The surface that this nanobody covered on its target, a Nudix hydrolase domain-containing protein from Pseudomonadota, combined arginine-bearing strands, neighboring loops and a short helix. All structures and outcomes here were computed, and no binding was measured.

Target sequence: MTVWRPSQSIKVKALGLHWRAGRLLAAEVEDDKGRIKGVRPLGGTVEFGETWQQTLIREFREELDVDVKIDGVPLVLENIFRHEGMVGHEILFVAPVLFPEGAFAEATMIQFREDNGVLCTARWFSLKSLRLHGIPLFPEGLAEALSSGVRGDKGGKSETASSRPFNMN

Starting nanobody, numbered sequentially along the chain: EVQLQESGGGLVQAGGSLRLSCAASGRTDDIYGYGWFRQAPGKEREFVAEIFSDDGSTYYADSVKGRFTISRDNAKNTVYLQMNSLKPEDTAVYYCAALALTGRITRYWGQGTQVTVSS

The two are predicted to dock like this:
């Protein structure tokens, strides 16, 4: 069995925050046994030649067949993590998005397929309930950023950037 | 484990009212929200109404807004669906559902109760 380790690439991701009645649309993240280990906002990898805004518009159209509008200034997060002995590294743009009028208005969940063919389920969660019941919101640090009033929800206020700020859009 | 038992279904004339109940038992402390869904013959199960445990906020399908009201009696662990101004197209099996957060996300369903609205 060949184990390749030489290059982990830095991935740039864009995540869209869709709020409905104070609840965030987030996809369930499963482990190998089908247990839900947490939830994550929808979005995807920024491709070569794309802006993060174009990525959000493309990903929501591909996965949910909706044309979103970007509503606000993005948070920029850095996520360095370990999985199965491999280090992952992501730079994430996280921004509010607006759905077209009536899109998914009657849904309690949305099912969609990721690029790998896996069926995913997204639901609207309050951040308070996720925290109270021990359900992580990925990427790490996002829930804290949203709770401290960082732009991305209606109750937030701006704060000084973290110790590793990026000068982005 | 959460168990849900619906009651209150039946036959009613168009324009009438009916109140459904859903009694929850078992580990109900971790319930994020309760909902009502319905399934008419030959159709997919569809959302009707939802009530969230943390703040009591509610959400309704457009087809029932203004006619149906979801509510909860926390002391009895019971969720209600008050259905007013019933129409023949409201005929369906109505299901209670609960979403539990216990370090994982689990959905529980009741067995359903039949509502039939005659013209």
């Amino acid at each position: 069995m060949t184990v390749w380790r030489p290059s982990q690439s830095i991935k740039v991701k864009a995540l869209g925050l869709h709020w409905r009645a104070g609840r965030l649309l987030a996809a369930e993240v499963e482990d190998d046994k089908g247990r839900i280990k947490g939830v994550r906002p929808l979005g995807g990898t920024v491709e070569f030649g794309e802006t993060w805004q174009q990525t959000l518009i493309r990903e929501f159209r591909e996965e949910l067949d909706v044309d979103v509008k970007i509503d606000g200034v993005p948070l920029v997060l850095e996520n360095i993590f370990r999985h199965e002995g491999m280090v992952g590294h992501e730079i994430l743009f996280v921004a509010p998005v607006l759905f077209p009028e009536g899109a998914f208005a009657e849904a309690t969940m949305i099912q969609f397929r990721e690029d790998n063919g896996v069926l995913c389920t997204a639901r609207w969660f309050s951040l308070k309930s996720l925290r109270l019941h021990g359900i992580p919101l990925f990427p790490e640090g996002l829930a804290e950023a949203l709770s401290s009033g960082v732009r991305g929800d209606k109750g937030g206020k701006s704060e000084t950037a973290s110790s590793r700020p990026f000068n982005m859009n | 484990e959460v168990q849900l038992q619906e009651s209150g279904g039946g036959l009613v004339q168009a324009g009438g009212s009916l109140r459904l109940s859903c009694a929850a038992s078992g580990r109900t402390d971790d319930i994020y929200g309760y909902g009502w869904f319905r399934q008419a013959p030959g159709k997919e199960r569809e959302f009707v109404a939802e009530i969230f445990s943390d703040d009591g906020s509610t959400y309704y399908a457009d087809s029932v807004k203004g006619r149906f009201t979801i509510s909860r009696d926390n002391a009895k662990n019971t969720v209600y669906l008050q259905m007013n101004s019933l129409k023949p197209e409201d005929t369906a099996v109505y299901y209670c559902a609960a979403l539990a957060l216990t370090g994982r996300i689990t959905r529980y369903w009741g067995q359903g109760t039949q509502v039939t609205v005659s013209s």

The first mutant, E50K, reversed a charge in CDR2, where the glutamate only grazed the target's T108. It was predicted to be strongly deleterious relative to the starting design, and no reliable pose emerged. The target's nearby R20 may have repelled the lysine.

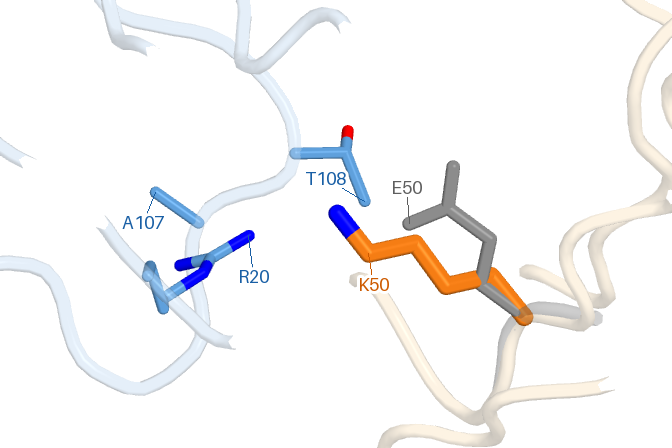
E50K overlaid on the earlier pose, with the old side chain gray, the new one orange, and target residues R20, A107 and T108 blue. Throughout, dashed lines are the polar contacts of just the one model drawn; the description keeps to bonds found in a majority of the models.

R104Y replaced a CDR3 arginine that sat near the like charge of the target's R35. The mutation was predicted to be strongly beneficial, and this mutant became the current lead. The tyrosine hydrogen-bonded to R35 and lay against R35, I36 and K37, while the binder's Y59 and Y60 gained contact with the target's E106. Trading repulsion for an aromatic ring suited to long, basic side chains probably explained the gain.

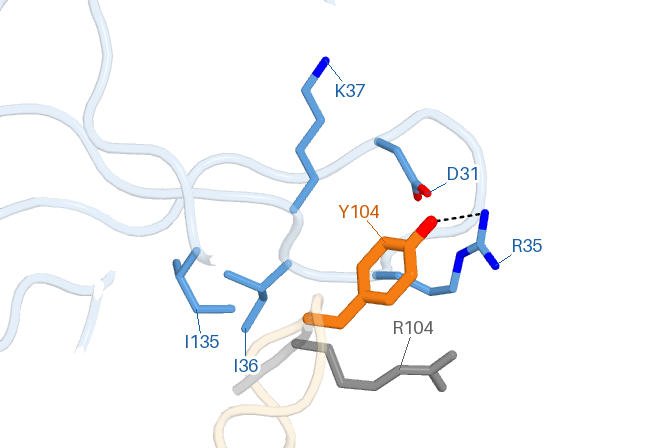
R104Y beside target residues R35, I36 and K37.

Y59W enlarged a CDR2 ring that rested on the target's R20 and E106. It was predicted to be deleterious. Tryptophan kept R20 but lost E106, as did the backbone of the binder's Y60, and the binder's D62 came near that acidic residue. The bulkier ring may have shifted this edge of the interface.

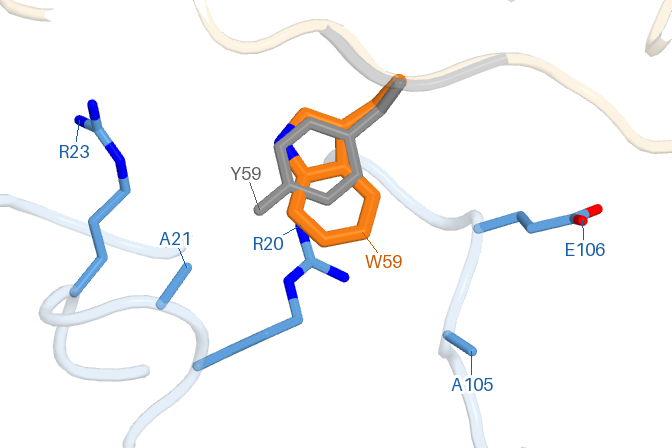
Y59W beside target residues R20 and E106.

In CDR1, D29F changed an aspartate that only brushed the target's H133. The model predicted a deleterious effect. Phenylalanine made equally little contact, so the interface offered no clear explanation.

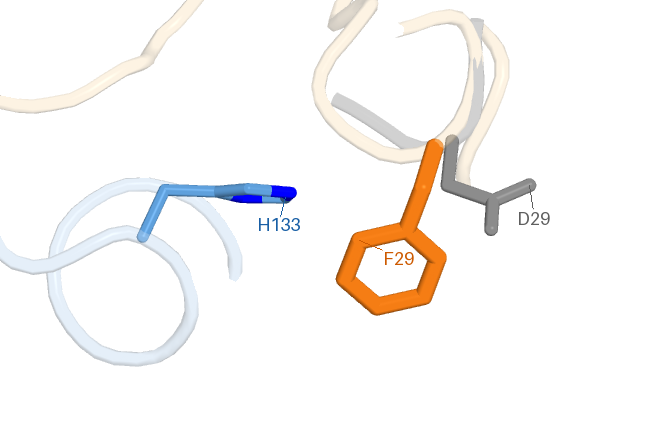
D29F with target residue H133.

S57F replaced a CDR2 serine hydrogen-bonded to the target's R23. This was predicted to be strongly deleterious. The ring settled against the target's A21 instead, and hydrogen bonds from the binder's E50 to T108 and Y60 to E106 also disappeared. A small polar residue apparently fitted better here.

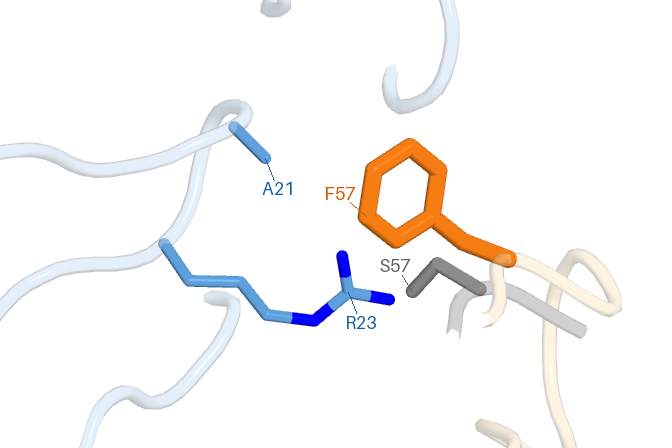
S57F with target residues A21 and R23.

D29E, D30E, Y59D and L101E came together. The binder's D29 had skimmed the target's H133, D30 had rested on it, Y59 had met R20 and E106, and L101 had covered S129, H133 and I135. The combination was predicted to be strongly deleterious, with no dependable pose. Putting charge into the leucine's largely nonpolar site was one possible cause, though no mutation was isolated.

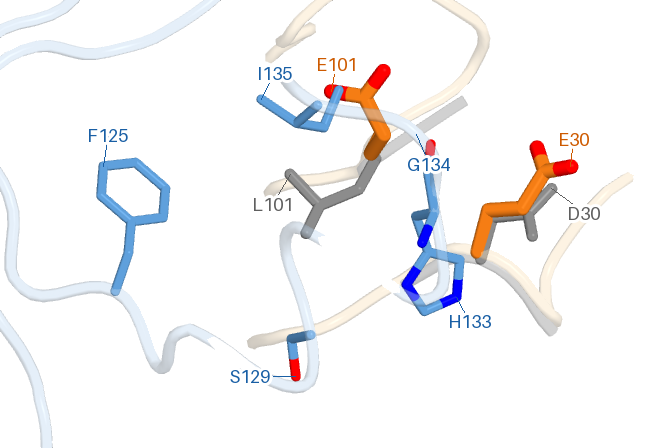
L101E and D30E overlaid on the earlier pose, near target residues S129, H133 and I135.

Y32W altered a CDR1 tyrosine that hydrogen-bonded to the target's R23 and the backbone of W124 and S126, while leaning on F125 and S129. A strongly deleterious effect was predicted, and the binder could not be placed with confidence. Tryptophan, larger and lacking the hydroxyl, probably could not reproduce that arrangement.

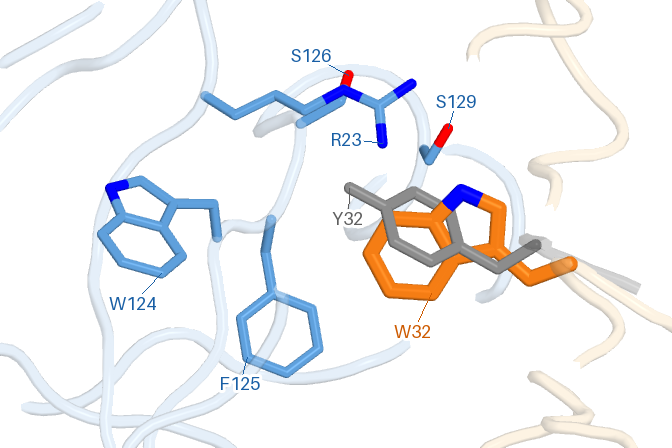
Y32W among target residues R23, W124, F125, S126 and S129.

L99F enlarged a CDR3 leucine lying against the target's R123. It was predicted to be strongly deleterious. Phenylalanine still touched R123, and salt bridges even appeared from the binder's E50 to R123 and from its R107 to the target's E28. These contacts did not explain the loss: a longer contact list need not mean a better design.

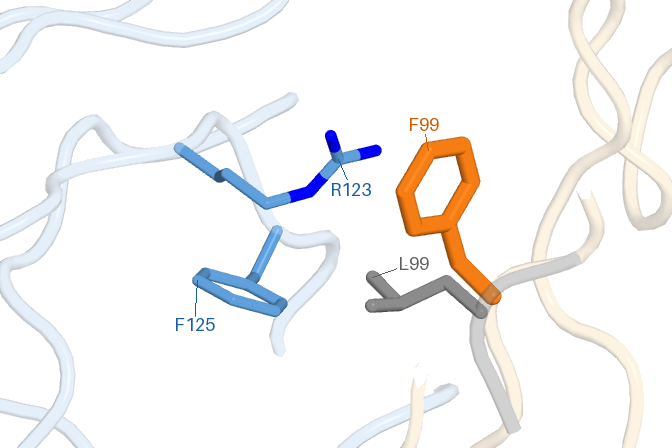
L99F beside target residues R123 and F125.

Another mutant combined D54L, D55E, S57G and L99A. The binder's D54 and D55 had formed salt bridges with the target's R23, S57 had hydrogen-bonded to it, and L99 had touched R123. Together they were predicted to be strongly deleterious, leaving the pose uncertain. Disturbing several partners of R23 at once may have been responsible.

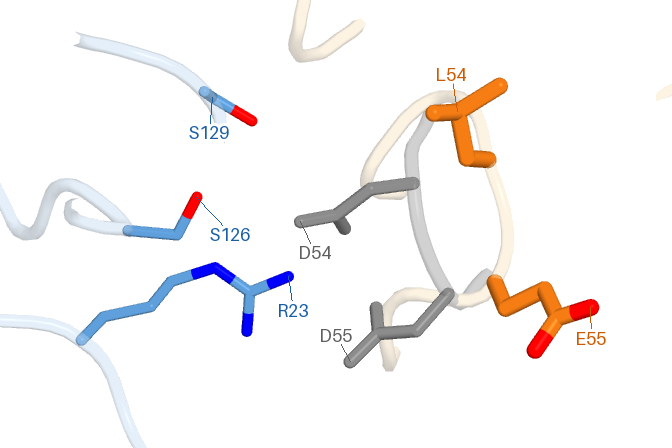
D54L and D55E overlaid on the earlier pose, near target residues R23, S126 and S129.

Y59L, L99F, L101D and R107P changed the binder's contacts with the target's R20 and E106 (Y59), R123 (L99), and S129, H133 and I135 (L101), along with an arginine near R123. The prediction was strongly deleterious, without a trustworthy pose. L99F had already done badly alone, so the others could not be judged individually.

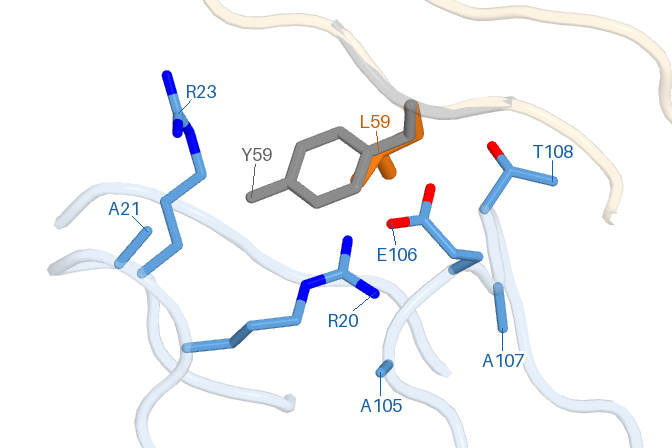
Y59L overlaid on the earlier pose, near target residues R20 and E106.

D30S removed a CDR1 carboxylate that lay against the target's H133. It was predicted to be beneficial and was carried forward with R104Y in the current lead. Serine scarcely reached H133, so no new contact accounted for the gain; perhaps the aspartate had been costly to shield from water.

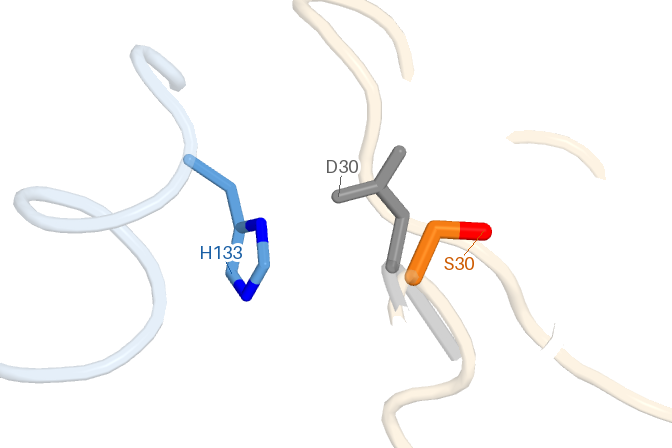
D30S with target residue H133.

D29F, Y34W, S57I and R107K were tried together. The binder's D29 had been marginal to the target's H133, Y34 had no consistent partner, S57 had bonded to R23, and R107 had faced R123. This set was predicted to be strongly deleterious and gave no credible pose. It included the already unfavorable D29F and again removed the serine hydroxyl, either of which could have contributed.

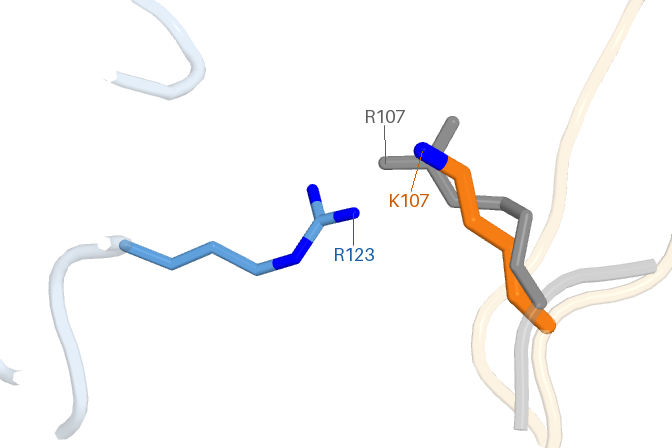
R107K overlaid on the earlier pose, near target residue R123.

Next came F52Y, S53L, T102S and R107D. The binder's F52 had leaned on the target's R23, S53 had no lasting contact, T102 had grazed H133, and R107 had sat near R123. The mutant was predicted to be strongly deleterious. With no reliable pose, the cause remained unclear.

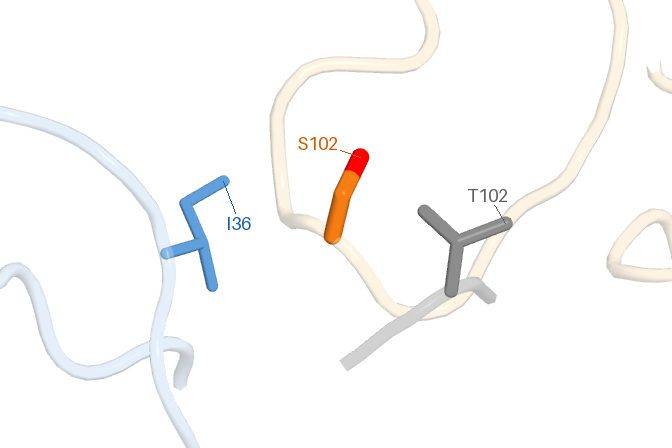
T102S overlaid on the earlier pose, with target residue I36.

D29N, F52L, Y104N and I105L spanned all three CDRs. The binder's D29 had brushed the target's H133, F52 had touched R23, and Y104 had engaged R35, I36 and K37. Its I105 had nestled against I36, F125 and I135, with a backbone hydrogen bond to I36. A strongly deleterious outcome was predicted, and no convincing pose formed. Losing the ring at 104 was a plausible contributor.

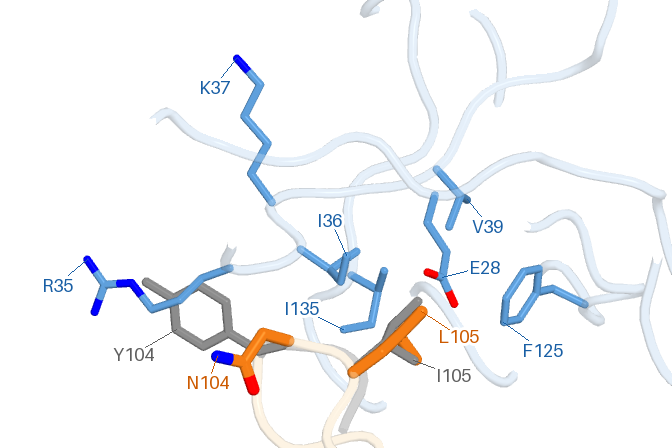
I105L and Y104N near target residues R35, I36, K37, F125 and I135.

F52Y returned alongside D54E, T102D and R107Q. The binder's F52 had rested on the target's R23, D54 had formed a salt bridge with it, T102 had skimmed H133, and R107 had neighbored R123. The combination was predicted to be beneficial, and all four mutations joined the current lead. Y52 kept R23 and added a hydrogen bond to R20, while E54 bonded to S126 and gave up the salt bridge. D102 only grazed H133 and I135, and Q107 hydrogen-bonded to R123. Offering arginines neutral polar partners may have helped, but no single mutation could be credited.

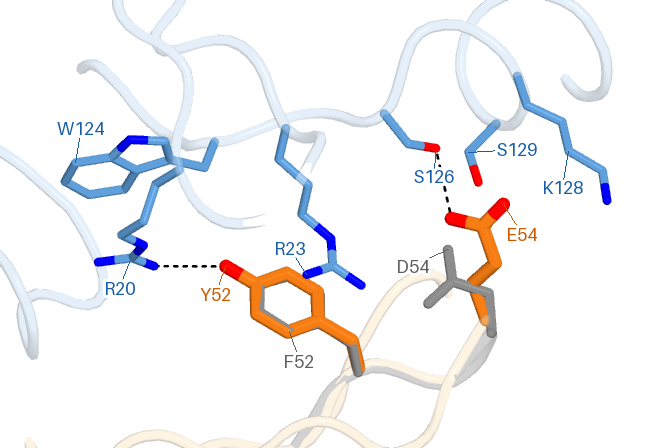
D54E and F52Y near target residues R20, R23 and S126.

Y52V removed the ring that touched the target's R23 and hydrogen-bonded to R20. It was predicted to be deleterious. Valine still met R23 but lost R20, and the binder's S57 lost its bond to R23. Although the binder's E54 gained S129 and its L101 gained F125, the tyrosine's reach seemed to matter more.

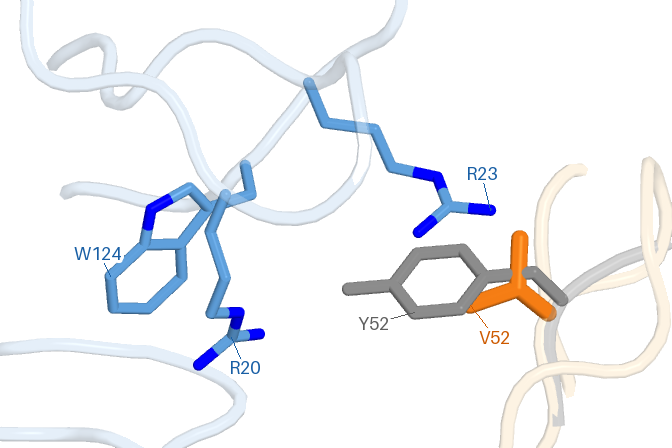
Y52V with target residues R20, R23 and W124.

The best design overall carried D30S, F52Y, D54E, T102D, R104Y and R107Q. It was predicted to be a large improvement on the start, with a confidently modelled interface.

Its sequence: EVQLQESGGGLVQAGGSLRLSCAASGRTDSIYGYGWFRQAPGKEREFVAEIYSEDGSTYYADSVKGRFTISRDNAKNTVYLQMNSLKPEDTAVYYCAALALDGYITQYWGQGTQVTVSS

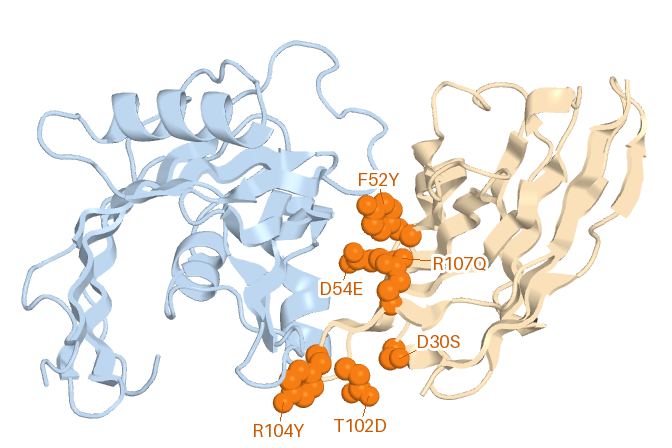
The final complex, with the target pale blue, the binder pale orange and the changed side chains as orange spheres.

Against this target, the predictions favored acidic, polar and aromatic partners for its arginines. The binder's E50 and Y52 met R20, D55 and a small polar S57 met R23, Y104 met R35, and Q107 met R123. Tyrosine suited binder position 32, bonding to the backbone of the target's W124 and S126, and position 59, spanning R20 and E106. Aliphatic residues were retained at L99, against R123, and at L101 and I105, over the patch formed by the target's I36, F125, H133 and I135. Serine was preferred to aspartate at binder position 30.

The predictions disfavored positive charge at binder positions 50 and 104, bulkier side chains at 29, 32, 57, 59 and 99, and valine in place of tyrosine at 52. Acidic residues at 101 also looked risky, although they were only tried alongside other mutations.